The starting design is a helical minibinder of 94 residues, modelled against the ubiquitin ligase sinat5 from Gammaproteobacteria, possibly just one domain of that protein. Every structure and effect described here is computed, with no experimental confirmation.

Target: MAYQITCPSCQQEGLDPRFATTTCVHCAKQFNLVAYCPTCHAELERLQACGAVDYFCNSCNSMISKRQAEYKLTPV

Starting design: SNLKSMSLRELVKLVERIAKEAGGKSAKDVIYDKMEIMMDDDPEFLKKFRKAKSVDEQIELIENNPDAMGHIAVIKASPSNFDKFVKTVKKYAQ

Here is the predicted structure of the unmutated complex.
């Protein structure tokens, strides 16, 4: 099952962090999503091909777990 | 001779070379650490993957998982992505 983060509008897990603009599967509210490195707090780069996404921290020079990333959501 | 034609086994051979040069973690352990990050949303796969007894068994598990192969495609998607993978492997190999 793909990792989903909690929607701040409806409080259910429904946002897919693979997308920079993500829509809650439960309430349909749309957010801009930015991911940050948990160690250095720099914005993470999305590395992607087709349906797969990996996070990379250019400051730490390492790939970062989607579960450990820190997220900021802004309503669209 | 480019990233597009690189096989999973060729990529794994690169990881084995990096791990040997670093002298810290085994290639099997580095591959597990990388896969744990990339497949962090599939705990059942990671449980099975952790039990792999060899790099060859790890390759078989990756090849039989379309999501895992998707992450291999990310690594090969550009020279920039490939370089970032190598940087990460070097960090994990220590």
């Amino acid at each position: 099952m793909a990792y989903q983060i909690t929607c701040p509008s409806c409080q259910q897990e429904g946002l897919d962090p693979r997308f920079a603009t993500t829509t809650c599967v439960h309430c349909a509210k749309q957010f801009n999503l930015v991911a940050y490195c948990p160690t250095c707090h720099a914005e993470l780069e999305r590395l992607q091909a087709c349906g797969a996404v990996d996070y990379f921290c250019n400051s730490c020079n390492s790939m970062i777990s989607k579960r450990q990333a820190e997220y900021k959501l802004t309503p669209v | 001779s480019n990233l597009k034609s690189m096989s999973l086994r060729e990529l794994v051979k690169l990881v084995e070379r990096i791990a040997k040069e670093a002298g810290g973690k085994s290639a099997k352990d580095v591959i597990y650490d990388k896969m744990e990050i990339m497949m962090d949303d599939d705990p059942e796969f990671l449980k099975k993957f952790r039990k792999a007894k060899s790099v060859d068994e790890q390759i078989e598990l990756i090849e039989n998982n379309p999501d895992a192969m998707g992450h291999i495609a990310v690594i090969k998607a550009s020279p920039s992505n490939f370089d970032k993978f190598v940087k990460t492997v070097k960090k994990y190999a220590q």

The binder's helices 5 and 6 lie across the target's strands, with H71, V74, N81, K84 and T88 making much of the contact. At the end of its helix 2, I37 and M38 rest on target M63, and D40 in the next loop holds the target loop from S65 to R67. Swaps are always in the binder, and each variant is built on and compared with the best design so far.

Binder H71, in helix 5, packs against target A52 and D54 and hydrogen-bonds to D54. Is H71G predicted to bind tighter, looser or the same? Much looser, so it is dropped. Glycine hardly reaches either residue, and M38 and D40 lose contacts too. Removing the ring probably costs both packing and a polar anchor, and glycine may also loosen the helix.

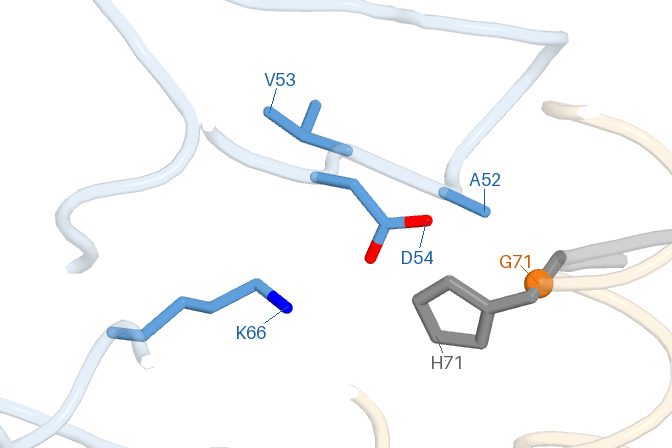
H71G beside target A52, V53, D54 and K66, with the old side chain gray, the new one orange and target residues blue. These views use one predicted model apiece and draw its polar contacts as dashes; the text counts only contacts that most of the models share.

Binder D40 hydrogen-bonds along target S65 to R67 and forms a salt bridge with K66. Binder K84 pairs with target E45 and lies on L47 and F56, while K87 touches target N61. What do D40A, K84D and K87M do to complex formation? It is predicted to be strongly disfavoured, and the variant is discarded. No reliable pose emerges. Losing both salt bridges and placing an acid near E45 are plausible causes, but cannot be separated.

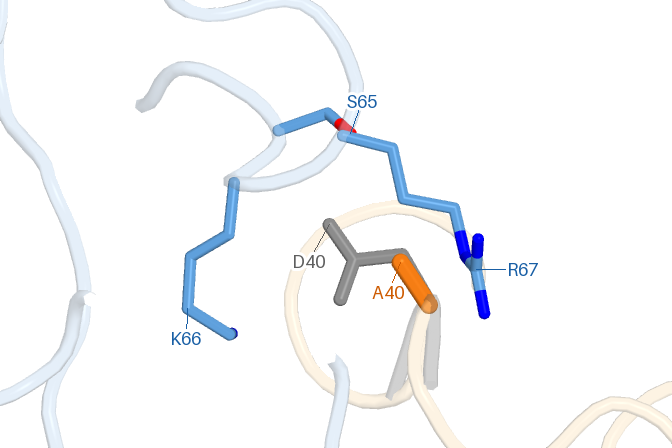
D40A, laid onto the earlier design's pose, with target S65, K66 and R67.

Binder T88, in helix 6, rests on target S62 and M63 and hydrogen-bonds to the M63 backbone. Does T88Q make a weaker binder? No, predicted binding is about unchanged, and T88 stays. Glutamine keeps that bond, adds one to the N61 backbone and reaches F56, but contacts fade elsewhere, perhaps cancelling the gain.

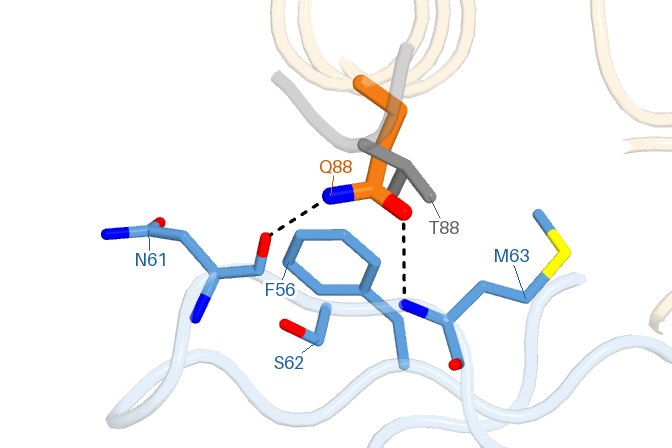
T88Q with target F56, N61, S62 and M63.

Binder N81, in helix 6, touches target L47, while K4 and D67 have no steady contact. How would binding shift with K4S, D67E and N81H? It would probably not shift, and the swaps are left behind. H81 adds target Q48 and E67 grazes target M1, apparently too little to matter.

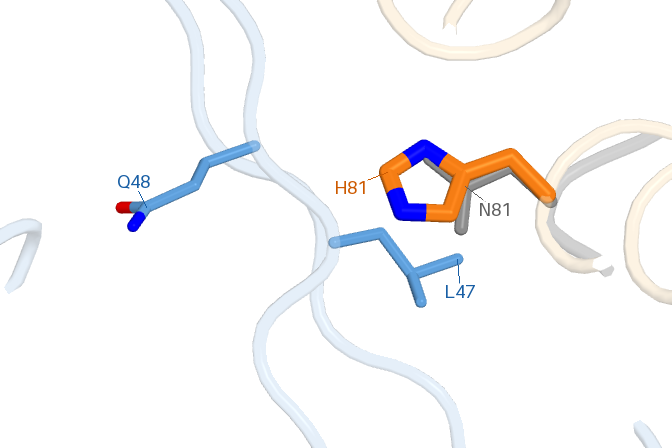
N81H with target L47 and Q48.

Binder I37 packs against target M63 and I64. Could I37F weaken the interaction? Yes, it is predicted to, so isoleucine stays. The ring leaves M63 for I64 and Q68, and D40 loses its salt bridge and backbone hydrogen bond to target K66. The bulkier side chain may displace the neighbouring loop.

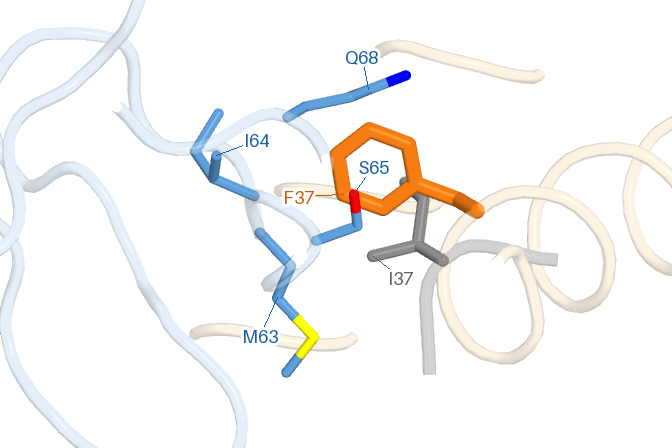
I37F with target M63, I64, S65 and Q68.

Binder D83, in helix 6, has no steady contact with the target. What happens to binding with D83E? Predicted binding stays put, and the swap is not kept. Glutamate retains the charge and likewise finds no partner.

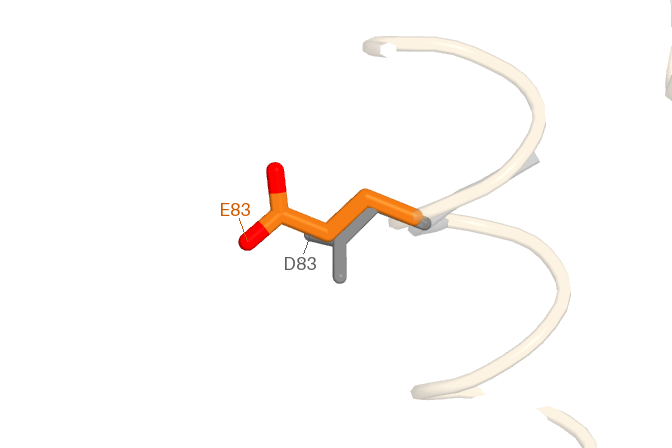
D83E, with no target residue close enough to draw.

Binder I37 lies on target M63 and I64, A73 grazes target A49, and N81 touches target L47. Do I37W, A73M and N81W make binding tighter, looser or the same? Far looser in the prediction, so all are dropped. M73 reaches target C50, and W81 spreads over a broad patch including E45, L47 and F56. Yet W37 leaves M63, as does M38, and D40 loses part of its hold on K66. The large side chains may disturb the fit despite their added contacts.

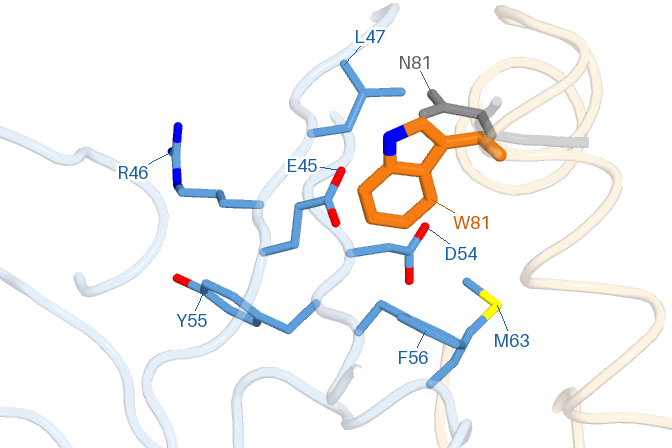
N81W with target E45, R46, L47, D54, Y55, F56 and M63.

Binder V74, in helix 5, sits on target L47, Q48, A49 and A52. K84 meets target E45, L47 and F56, and K87 meets target N61. How do V74A, K84G and K87R affect complex formation? It is predicted to be heavily disfavoured, and the starting design stands. A74 keeps only Q48 and G84 merely brushes F56. R87 gains a hydrogen bond to N61, which seemingly cannot repay the lost packing and salt bridge.

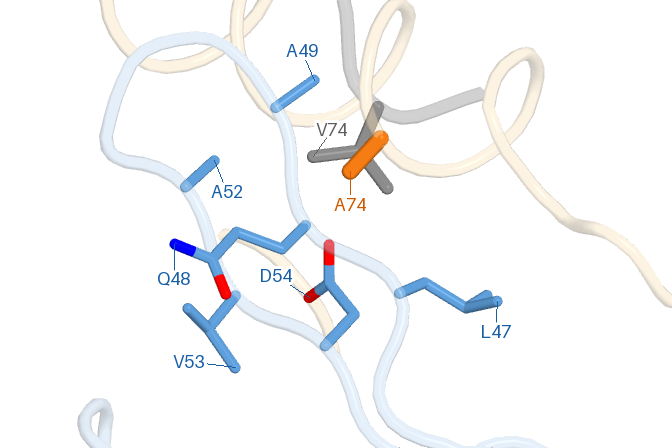
V74A with target L47, Q48, A49, A52, V53 and D54.

Binder L8 has no steady target contact, Y92 grazes target M63, and V74 occupies the patch around target L47 and A52. Do L8A, V74I and Y92N make a weaker binder? No, a stronger one is predicted, and this becomes the best design so far. I74 keeps valine's contacts and extends to target V53 and D54, while A8 and N92 make no steady contact. Fuller packing is a tempting explanation, but this variant cannot assign credit.

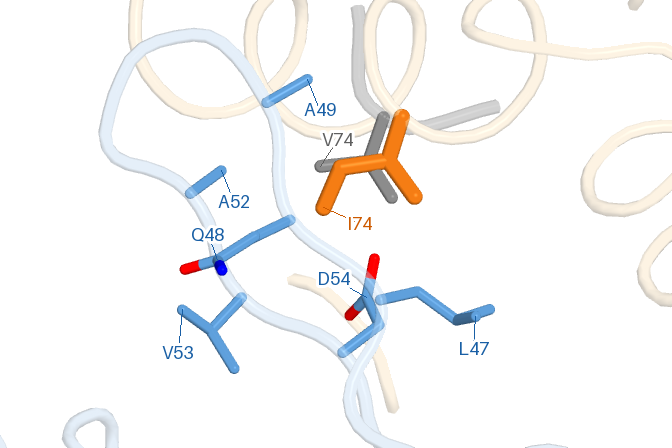
V74I with target L47, Q48, A49, A52, V53 and D54.

In helix 6, binder K84 pairs with target E45, K87 touches target N61, and K91 hydrogen-bonds to the backbone of target C60. How would binding shift with K84M, K87P and K91N? It would likely weaken sharply, so the lysines stay. M84 still covers L47 and F56 but cannot form the salt bridge, and the other two lose contact. Proline may also distort the helix.

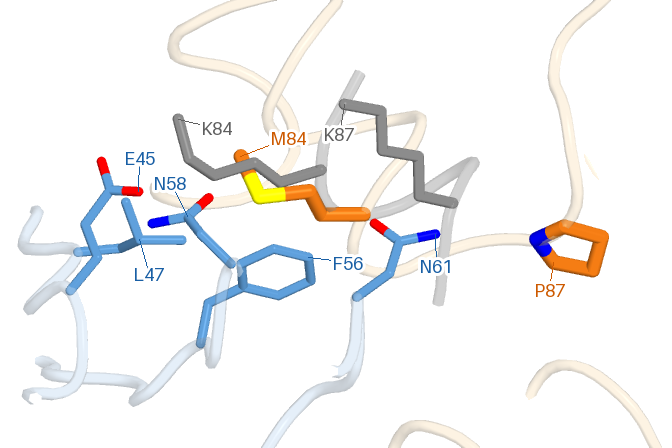
K84M and K87P with target E45, L47, F56, N58 and N61.

Binder I74 covers target L47 to A49 and A52 to D54. Could I74V weaken the interaction? Unlikely, as predicted binding stays similar, and I74 is retained. Valine gives up V53 and D54 at no clear cost. The earlier gain therefore probably owes something to L8A, Y92N or both, though their contacts do not explain it.

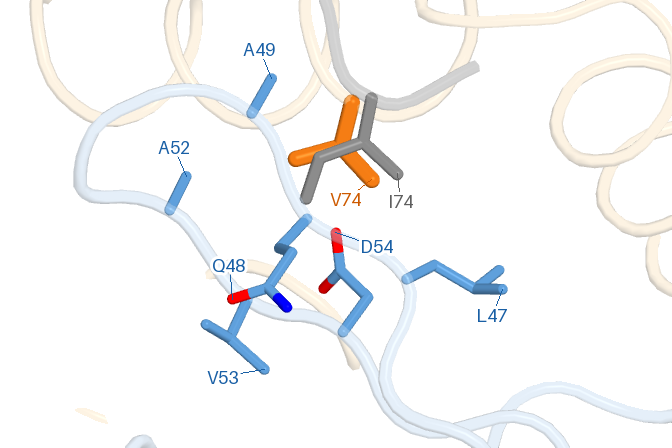
I74V with target L47, Q48, A49, A52, V53 and D54.

Binder K34, in helix 2, makes no steady target contact. What happens to binding with K34L? Predicted binding increases, and the swap joins the best design so far. Leucine has no steady contact either, but D40 now packs against target S65 and D41 against K66, while T88 leaves S62. The effect seems indirect, perhaps through steadying helix 2 and the following loop.

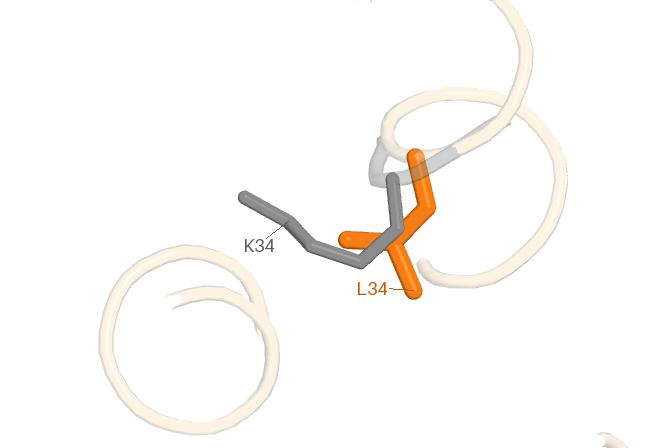
K34L, with no target residue near enough to show.

Binder L14 and E16, in helix 1, and N65, in a loop, all lack steady target contacts. Do L14E, E16V and N65D give tighter, looser or similar binding? Similar, by prediction, and none is carried forward. The new residues also stay off the target. D40 loses its salt bridge to target K66 while D41 gains one, which may compensate.

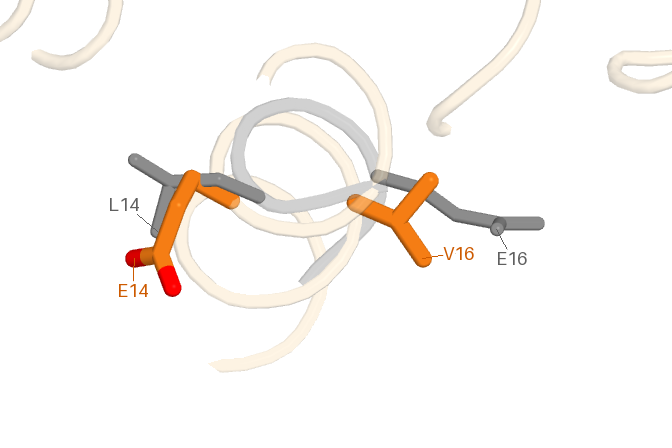
L14E and E16V, with no target residue close enough to draw.

Binder D40 holds target S65 to R67, H71 bonds to target D54, and I74 covers the patch around target L47. What do D40K, H71M and I74E do to complex formation? It is predicted to be strongly disfavoured, and the variant is discarded. The pose shifts: K40 touches target Q68, M71 keeps only A52, and E74 moves to A49, C50 and G51. Reversing a charge beside a basic loop, removing a hydrogen bond and putting an acid on a largely nonpolar patch could each contribute.

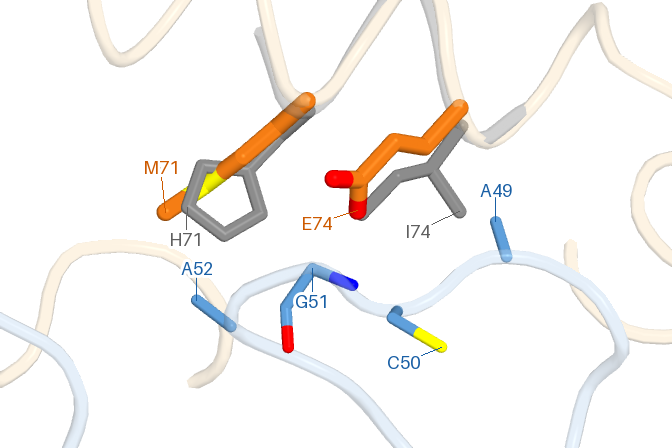
I74E and H71M, with the old binder laid onto the new pose, beside target A49, C50, G51 and A52.

Binder I74 nestles among target L47, Q48, A49, A52, V53 and D54. Does I74F alone make a weaker binder? Yes, a far weaker one is predicted, so I74 remains. Phenylalanine touches only A49 and C50, and binder A73 and N81 lose their contacts with C50 and L47. The ring is probably too large for a site that accepts valine or isoleucine.

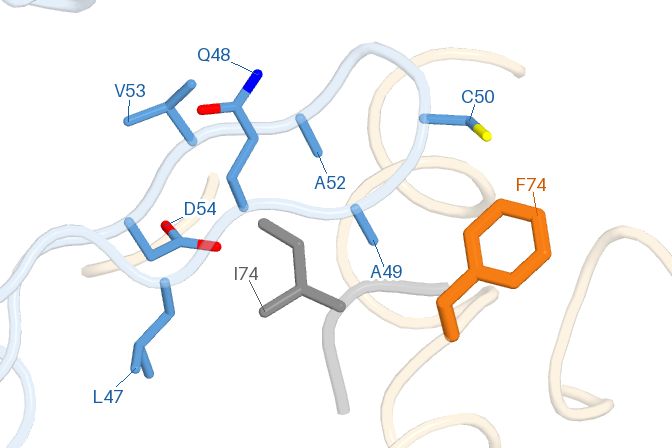
I74F with target L47, Q48, A49, C50, A52, V53 and D54.

Binder I37 rests on target M63 and I64, P43 has no steady contact, and K84 pairs with target E45. How would binding shift with I37Y, P43R and K84R? It would likely weaken, and the swaps are dropped. Y37 and R84 preserve the old contacts and R43 makes none, but D40 loses its hold on target K66. This echoes I37F and suggests the ring, although the other swaps may contribute.

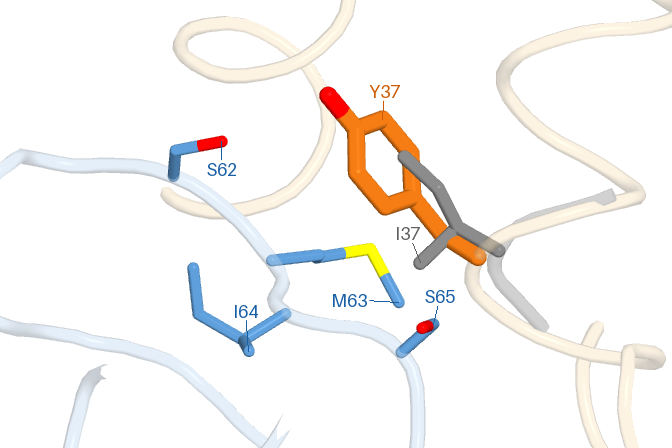
I37Y with target S62, M63, I64 and S65.

Binder I37 packs on target M63 and I64, K84 meets target E45, L47 and F56, and K91 bonds to the target's C60 backbone. Could I37F, K84E and K91R weaken the interaction? Yes, they likely weaken it greatly, and none is kept. F37 and R91 retain those contacts, but E84 leaves L47 and brings a negative charge close to E45. Repulsion probably adds to the cost seen earlier for I37F.

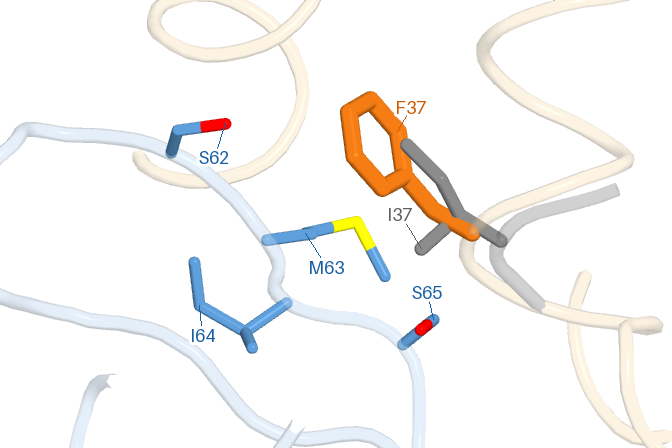
I37F with target S62, M63, I64 and S65.

The best design overall carries L8A, K34L, V74I and Y92N. It is predicted to bind far better than the start, with a confidently modelled interface.

Final design: SNLKSMSARELVKLVERIAKEAGGKSAKDVIYDLMEIMMDDDPEFLKKFRKAKSVDEQIELIENNPDAMGHIAIIKASPSNFDKFVKTVKKNAQ

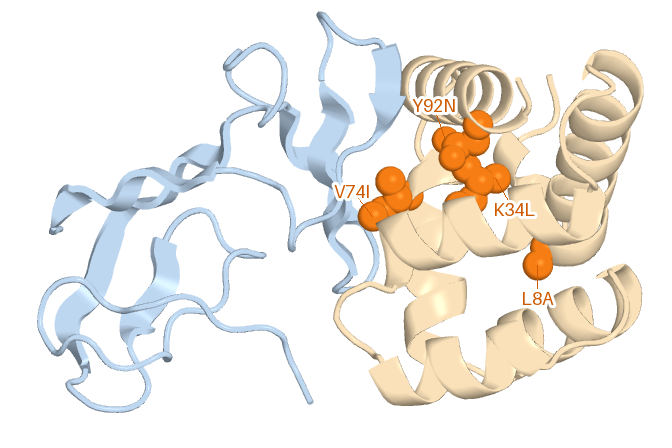
The whole final complex, with the target pale blue, the binder pale orange and side chains that differ from the start as orange spheres.

Against this target, the predictions favor a compact, branched nonpolar residue at binder position 74, either valine or isoleucine, on the patch around target L47 and A52. They favor histidine at 71 to bond with target D54, and isoleucine at 37, alongside M38, on target M63. Aspartate at 40 suits the target's basic K66 and R67 loop, and lysine at 84 suits target E45 while covering L47 and F56, though both were changed only alongside other swaps. Position 88 accepts threonine or glutamine, each bonding to the target's M63 backbone. Leucine at 34 helps without steady contact of its own. The predictions argue against aromatic rings at 37 or 74, glycine at 71, an acid at 84, and bulk that adds contacts at the expense of the existing fit.